The target is a 4-oxalocrotonate tautomerase-like domain-containing protein from Hyphomicrobiales, and the sequence used may be one domain of it. The site is one face of a helix and two neighbouring loops. The binder is a nanobody, numbered sequentially along its chain rather than by an antibody scheme. Every structure and outcome here is computed, with no laboratory measurement.

Target sequence: MPLLTLSLSAAKDGNRAGKAARILTDLTARHLGKAPEVTAVIVHEHDPARWFIGAEPLAGDVAARASFALDVKVTAGTNTKAEISAYIDAVFAAMGALTGAVRTESYIVVDEVPAPNWGFGGRTQEHRFIAGRRAEPATELTAP

Starting nanobody: EVQLVESGGGLVQAGGSLRLSCVASGIDISEYQMAWYRQPPGNERDWVATIYRKYTYYADSVKGRFTVSRDNAKNTLYLQMNSLEPEDTATYYCWDDYHKIWGQGTLVTVSS

Structure prediction before any mutation:
Amino acid sequence: MPLLTLSLSAAKDGNRAGKAARILTDLTARHLGKAPEVTAVIVHEHDPARWFIGAEPLAGDVAARASFALDVKVTAGTNTKAEISAYIDAVFAAMGALTGAVRTESYIVVDEVPAPNWGFGGRTQEHRFIAGRRAEPATELTAP
Amino acid sequence: EVQLVESGGGLVQAGGSLRLSCVASGIDISEYQMAWYRQPPGNERDWVATIYRKYTYYADSVKGRFTVSRDNAKNTLYLQMNSLEPEDTATYYCWDDYHKIWGQGTLVTVSS
């Protein structure tokens, strides 16, 4: 149910998208408590010559390295500030390990969406939460 | 007002070791991603190693031979270089990726 959209500056190794998706799915489960089997990751690779930081292209930078932008949609009220902070730290470190070095100007946004305003399978997250409460004991409910 | 000052370069025989230091002022290095780069004669600067919090990353060419570390109390970044090869001959630079500041560099020459 989390939706992740990763923009990654292109590199010679095209295998990075699959590795990134596995890493991000795992970190989203471990730090945000989201079920891996319903976590979607869409990876876009972009030409470094069209990637700008401080109005300068990433290609041709003296310290030319990778950069990324990650947008994460989760249901509002299902994660704490401490969980989000730990997640942001862990993702930045993992992207650095994946690429060998990553620019500080790499961005992670955790976008908390109200439960009625998004969903998957044609149902809102609010619908899934209400249906889950009617179907399960309260002590066994998991965050959507 | 951020300054990075490298030291510890010199001439060393192949197979030898050196430890480079980078003393920082105007920042707390524990807060930022720091890196080592090197520029071989007549070539462009190449990334060597990065430290971010407890995490370290290395270029393939130095992995297993070089270690980046820091001493937060001394506000100093280190590069321990072991099993040096003539191809490691370069000017080594400390880099603060957040403030975009280079040190002046320290020359390492590895003779065969």
């Amino acid at each position: 149910m989390p939706l992740l959209t990763l923009s990654l500056s292109a590199a010679k190794d095209g295998n990075r998208a699959g590795k990134a998706a596995r890493i991000l799915t795992d970190l989203t489960a471990r730090h945000l408590g989201k079920a891996p089997e319903v976590t979607a990751v869409i990876v876009h690779e972009h030409d470094p010559a069209r990637w700008f930081i401080g109005a300068e292209p990433l290609a041709g930078d003296v310290a030319a390295r990778a950069s990324f932008a990650l947008d994460v949609k989760v249901t509002a009220g299902t994660n704490t500030k401490a969980e989000i902070s730990a997640y942001i730290d862990a993702v930045f470190a993992a992207m650095g390990a994946l690429t060998g070095a990553v620019r500080t100007e790499s961005y992670i946004v955790v976008d908390e969406v109200p439960a009625p305003n998004w969903g998957f399978g044609g149902r809102t997250q609010e619908h899934r939460f209400i249906a889950g409460r009617r179907a399960e004991p309260a002590t066994e409910l998991t965050a959507p | 007002e951020v300054q990075l000052v490298e030291s510890g370069g010199g001439l060393v025989q192949a197979g030898g070791s050196l430890r480079l230091s980078c003393v920082a002022s105007g920042i707390d290095i524990s807060e930022y991603q720091m890196a080592w780069y090197r520029q071989p004669p007549g070539n462009e600067r190449d990334w060597v190693a990065t430290i971010y919090r407890k995490y370290t990353y290395y270029a393939d060419s130095v992995k297993g031979r070089f270690t980046v570390s820091r001493d937060n109390a001394k506000n100093t970044l280190y590069l321990q270089m072991n099993s040096l090869e003539p191809e490691d001959t370069a000017t080594y630079y400390c880099w603060d990726d957040y403030h975009k500041i280079w040190g002046q560099g320290t020359l390492v020459t590895v003779s065969s």

The target's helix presents D89, F92 and the small residues A90, A93, G96 and A97. One loop carries V62, A63 and R65, and the other runs from G100 to E105. At the start, the nanobody's CDR2 lies along the helix, Q33 of CDR1 meets F92 and V102, and CDR3 and the framework face the loops.

According to the structural model, Y57D in CDR2 greatly decreases binding to the target. Y57 covers the target's A93, G96 and A97 and hydrogen-bonds to the backbone of A93, whereas the mutant has no reliable binding pose. These small residues probably leave a flat, nonpolar patch that suits a ring and offers a carboxylate no charge partner.

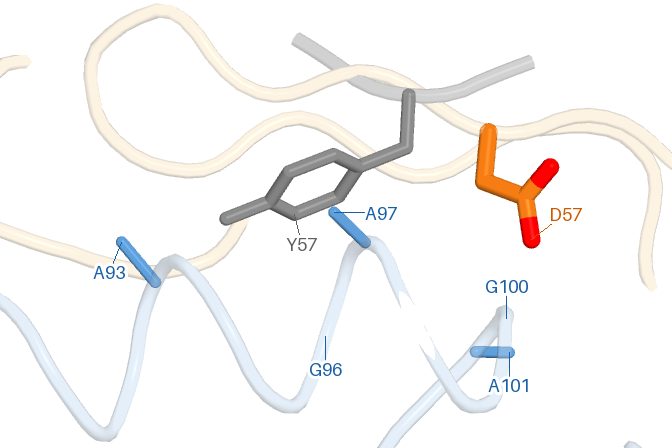
Y57D near target A93, G96 and A97, with the old side chain gray, the new one orange and target residues blue. The close-ups each come from a single predicted structure, whose polar contacts are dashed; a bond that most other predictions lack is treated as absent in the text.

Scoring of Y55R, Y57W and Y98T together places the mutant above the starting design in predicted binding. In CDR2, R55 keeps the tyrosine's contact with target A93 and adds a salt bridge to D89, while W57 preserves the contacts of Y57. In CDR3, T98 only grazes target T104 and E105, where Y98 rested against T104. Binder Q33 gains a hydrogen bond to T104 but leaves F92, Y52 loses its hydrogen bond to D89, and R53 packs less against D89. The added salt bridge and larger ring are plausible benefits, though neither is tested alone. All three mutations are carried forward.

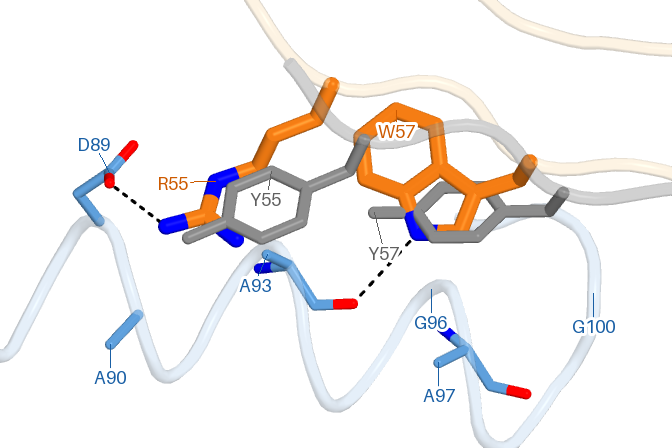
Y57W and Y55R beside target D89, A93, G96 and A97.

Against the target, the Q33D form is predicted to perform far worse than the best design so far. Q33 hydrogen-bonds to target T104 and the backbone of V102, and with aspartate the model cannot place the nanobody with confidence. The shorter, charged side chain may fail to reach these partners, and it lacks the amide's ability to donate a hydrogen bond.

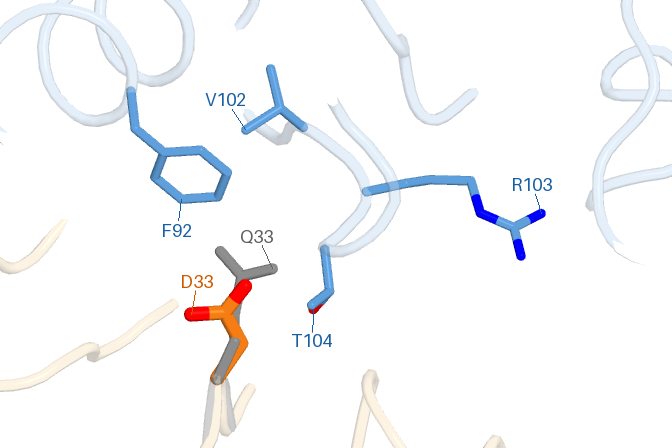
Q33D laid onto the earlier design's pose, with target F92, V102 and T104.

In the model, combining Q33I, Y52N and K100R sharply weakens binding, and no dependable pose remains. Isoleucine cannot make the side-chain hydrogen bonds of Q33, and asparagine lacks the ring that Y52 sets against target F92. Arginine keeps the charge with which K100, in CDR3, pairs with target E105. The first two mutations look more disruptive, but their effects cannot be separated.

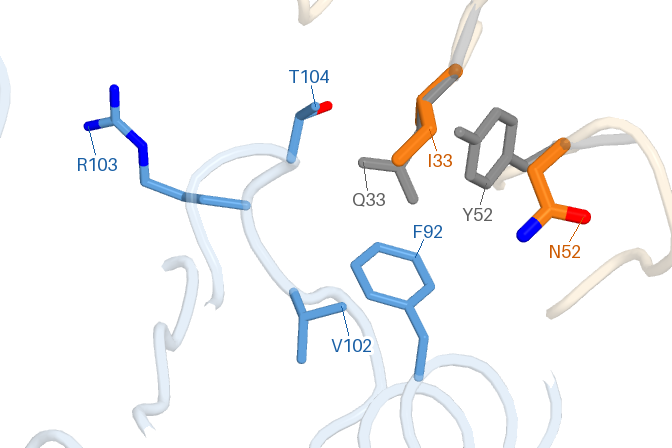
Q33I and Y52N laid onto the earlier design's pose, with target F92, V102 and T104.

The triple mutant Y52R, R53D, D97E is ranked far below the best design so far, with no trustworthy model of the complex. It removes the ring next to target F92 and puts a negative charge where R53 forms a salt bridge with D89. It also lengthens D97, which pairs with target R65 and hydrogen-bonds to both the side chain and backbone of T104. Repulsion from D89 or a poorer fit to the loop could each contribute.

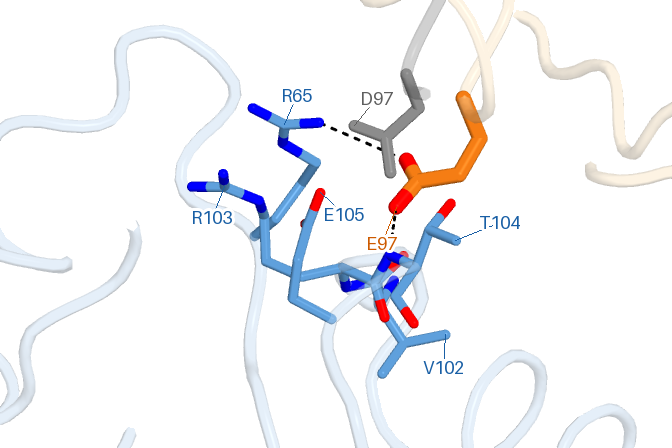
D97E near target R65, T104 and E105.

The form carrying R53G, R55H and D97T is expected to bind much less well than the best design so far. G53 makes no lasting contact, H55 has a hydrogen bond to target D89 in place of a salt bridge, and T97 rests on R65 without the aspartate's salt bridge or bonds to T104. The pose shifts, bringing binder K54 into a salt bridge with D89, while Q33 loses its hydrogen bond to T104. The new pairing apparently cannot make up for the polar anchors lost on both helix and loops.

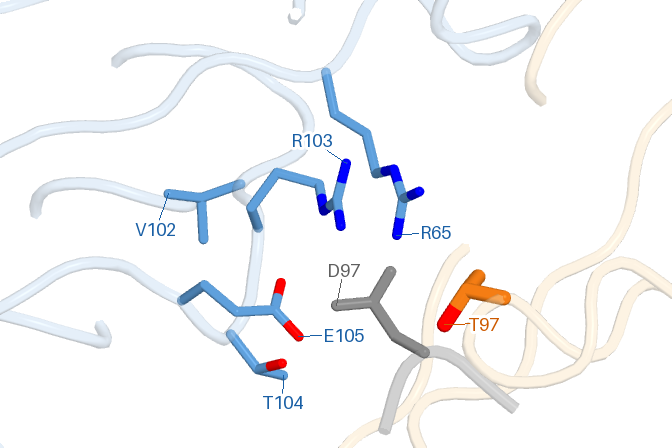
D97T near target R65, T104 and E105.

According to the structural model, W95N with K100M in CDR3 greatly decreases binding, leaving the pose uncertain. W95 only brushes target R65, whereas K100 forms a salt bridge with E105. Methionine removes that bridge, along with a like-charge approach to target R103. The lost pairing is a possible cause, though asparagine might also disturb CDR3.

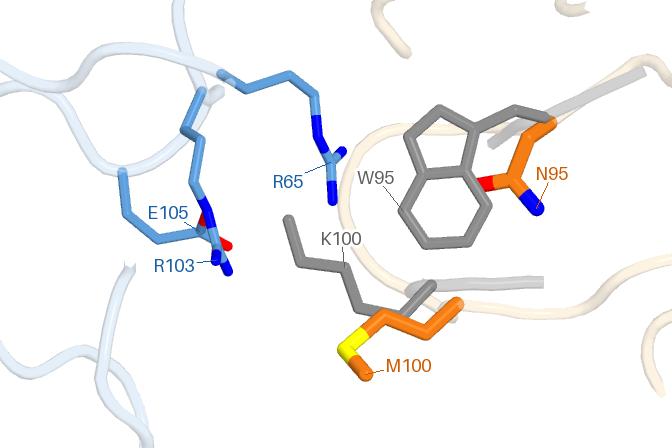
K100M and W95N laid onto the earlier design's pose, with target R65, R103 and E105.

Scoring of Y52H with W57F puts predicted binding below that of the best design so far. Both positions stay aromatic: H52 still meets target F92, and F57 still covers A93, G96 and A97. Phenylalanine, however, has no polar group, and the hydrogen bond to the A93 backbone disappears. Retaining the rings may explain why the loss is only moderate.

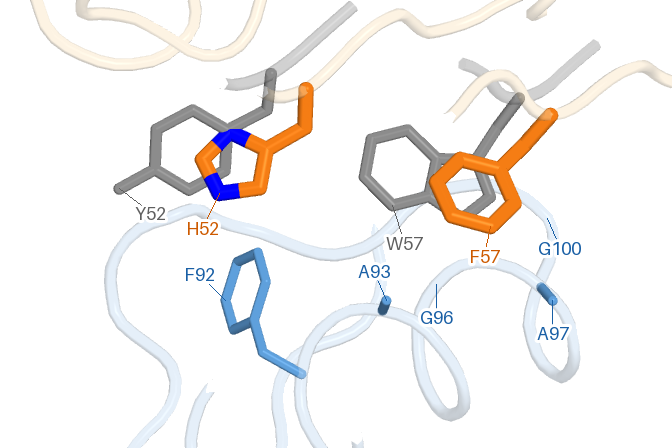
W57F and Y52H beside target F92, A93, G96 and A97.

Against the target, the W95Q form is predicted to outperform the best design so far. Glutamine, like tryptophan, makes only marginal contact with target R65, so its own contacts do not explain the gain. Elsewhere, binder Q33 returns to F92, and W57 trades its hydrogen bond with A93 for bonds to the backbones of target G96 and G100. Removing bulk may let the nanobody settle slightly differently. W95Q is kept.

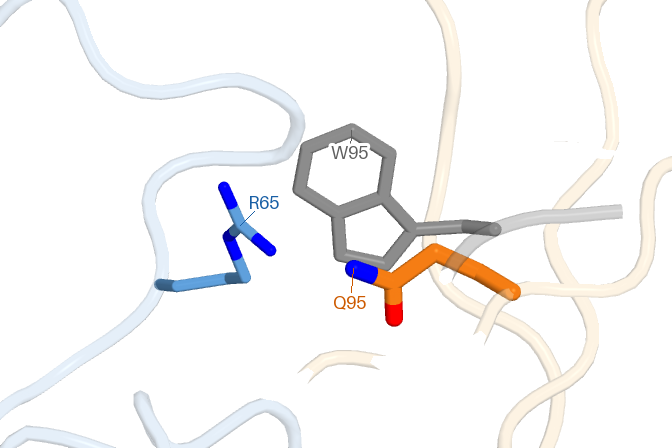
W95Q beside target R65.

The model predicts that Q33D, Y52F and Q95Y together weaken binding severely, and it finds no convincing pose. Q33D is already damaging alone in an earlier design and may be sufficient here. Phenylalanine also lacks the hydroxyl with which Y52 now bonds again to target D89, and tyrosine restores bulk near R65, but the cost of either is unknown.

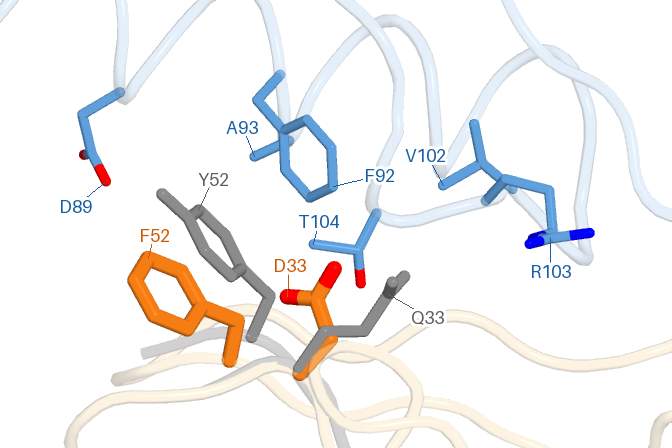
Q33D and Y52F laid onto the earlier design's pose, with target D89, F92, V102 and T104.

The combination Y52K, R53Y and T98F scores far below the best design so far, without a credible docking arrangement. Lysine removes the ring against target F92, tyrosine gives up the salt bridge from R53 to D89, and phenylalanine enlarges a residue that scarcely reaches T104. Swapping the places of ring and positive charge seems not to preserve the fit to the helix, although T98F may contribute too.

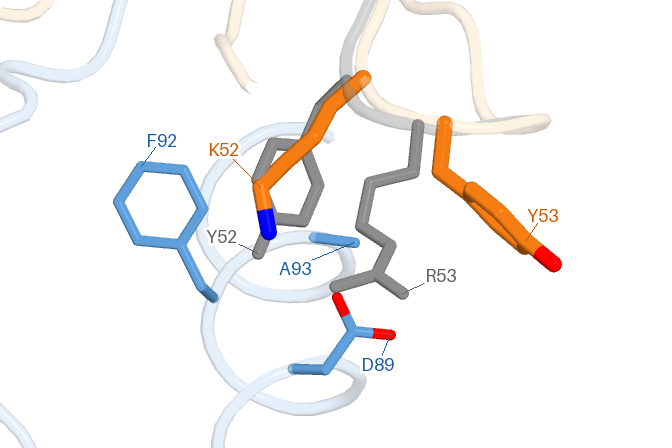
Y52K and R53Y laid onto the earlier design's pose, with target D89, F92 and A93.

The K54T, Y58A form is computed to bind better than the best design so far. Neither CDR2 position touches the target consistently, before or after mutation, so contacts do not account for the improvement. An indirect effect on the shape of CDR2 is possible. Both mutations are carried forward.

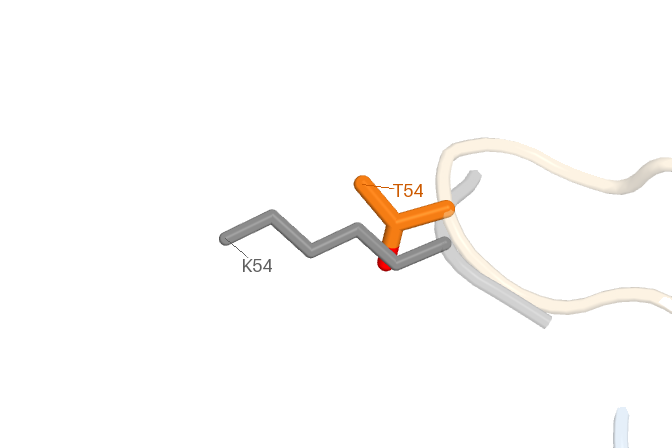
K54T, with no target residue close enough to be drawn.

According to the structural model, Y52W with K100L markedly decreases binding. W52 stays against target F92 but loses the tyrosine's hydrogen bond to D89 and its contact with A93. L100 gives up the salt bridge to target E105 and merely skims R65. Binder R55 gains contact with A90 and D97 draws closer to R65, while R45, R53 and D97 lose packing against target V62, D89 and T104, respectively. The added hydrophobic surface appears to be a poor exchange for the polar contacts.

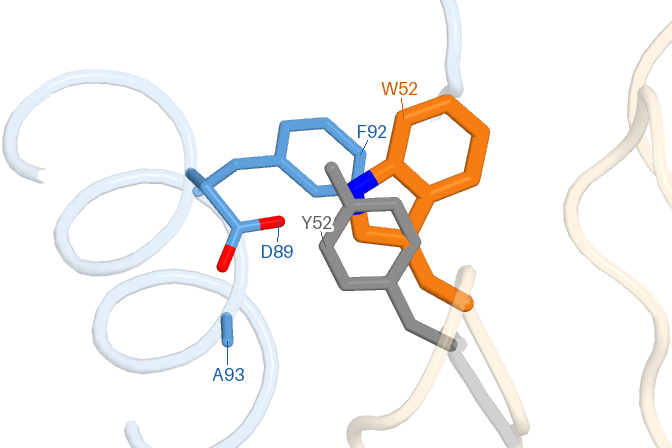
Y52W beside target D89, F92 and A93.

Scoring of Q33L, Y52V and R53S places the mutant far below the best design so far, with no well-defined pose. Leucine cannot reproduce the hydrogen bonds from Q33 to target V102 and T104. Valine and serine remove the ring against F92 and the existing hydrogen bond and salt bridge to D89. The loss probably reflects several of these changes.

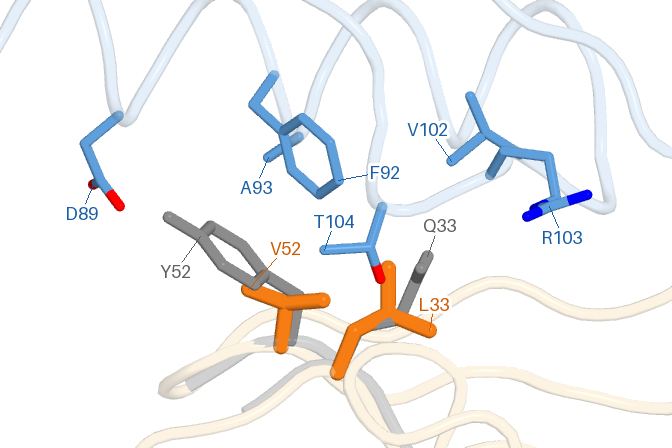
Q33L and Y52V laid onto the earlier design's pose, with target D89, F92, V102 and T104.

Against the target, the Y52H, R55W, W57D form is predicted to perform far worse than the best design so far, and its placement is unresolved. It shortens the side chain that spans target D89, F92 and A93, and removes the salt bridge from R55 to D89. It also replaces the indole covering target A93, G96, A97 and G100 with aspartate, echoing the loss seen with Y57D alone.

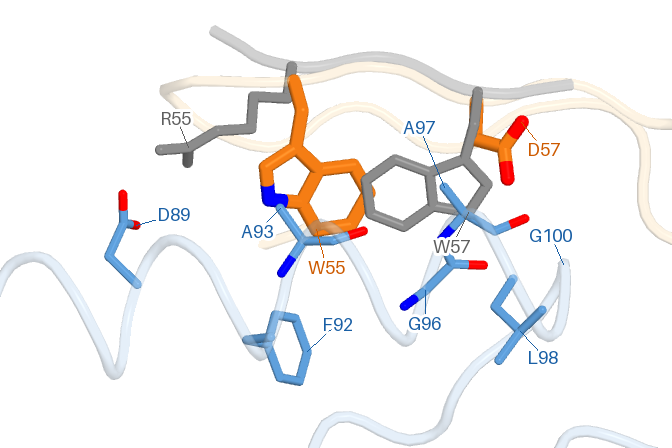
R55W and W57D laid onto the earlier design's pose, with target D89, A93, G96 and A97.

The best design overall carries K54T, Y55R, Y57W, Y58A, W95Q and Y98T. It ranks far above the starting nanobody in predicted binding, and its interface is modelled with confidence.

Final nanobody: EVQLVESGGGLVQAGGSLRLSCVASGIDISEYQMAWYRQPPGNERDWVATIYRTRTWAADSVKGRFTVSRDNAKNTLYLQMNSLEPEDTATYYCQDDTHKIWGQGTLVTVSS

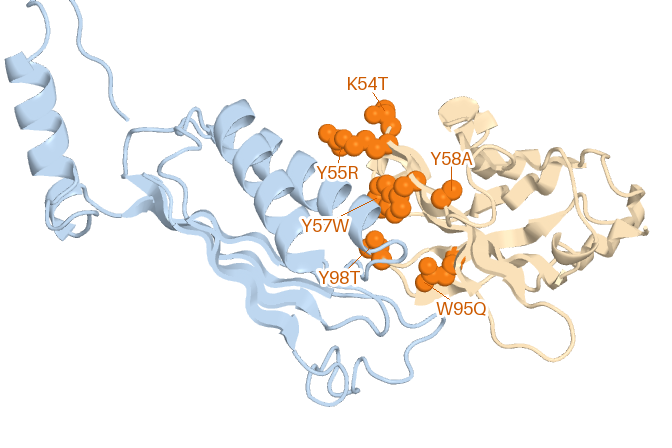
The final complex, with the target pale blue, the binder pale orange and side chains that differ from the start as orange spheres.

On the target's helix, the predictions favor aromatic rings that can also hydrogen-bond: tryptophan at binder position 57 over the patch from A93 to G100, and tyrosine at 52 against F92 and D89. They favor arginines at 53 and 55 to pair with D89. On the loops, they favor glutamine at 33 for V102 and T104, aspartate at 97 for R65, R103 and T104, and lysine at 100 for E105. The binder's framework residues Y37, R45, W47 and W102, none of them varied, cover target V62, A63, G100 and A101. Glutamine is preferred to tryptophan at binder position 95, which contributes little direct contact.

The clearest things to avoid are aspartate at binder positions 33 and 57, each unfavorable alone. The predictions also disfavor replacing Y52 or giving up the salt bridges to target D89, R65 and E105, although that evidence comes only from combined mutations.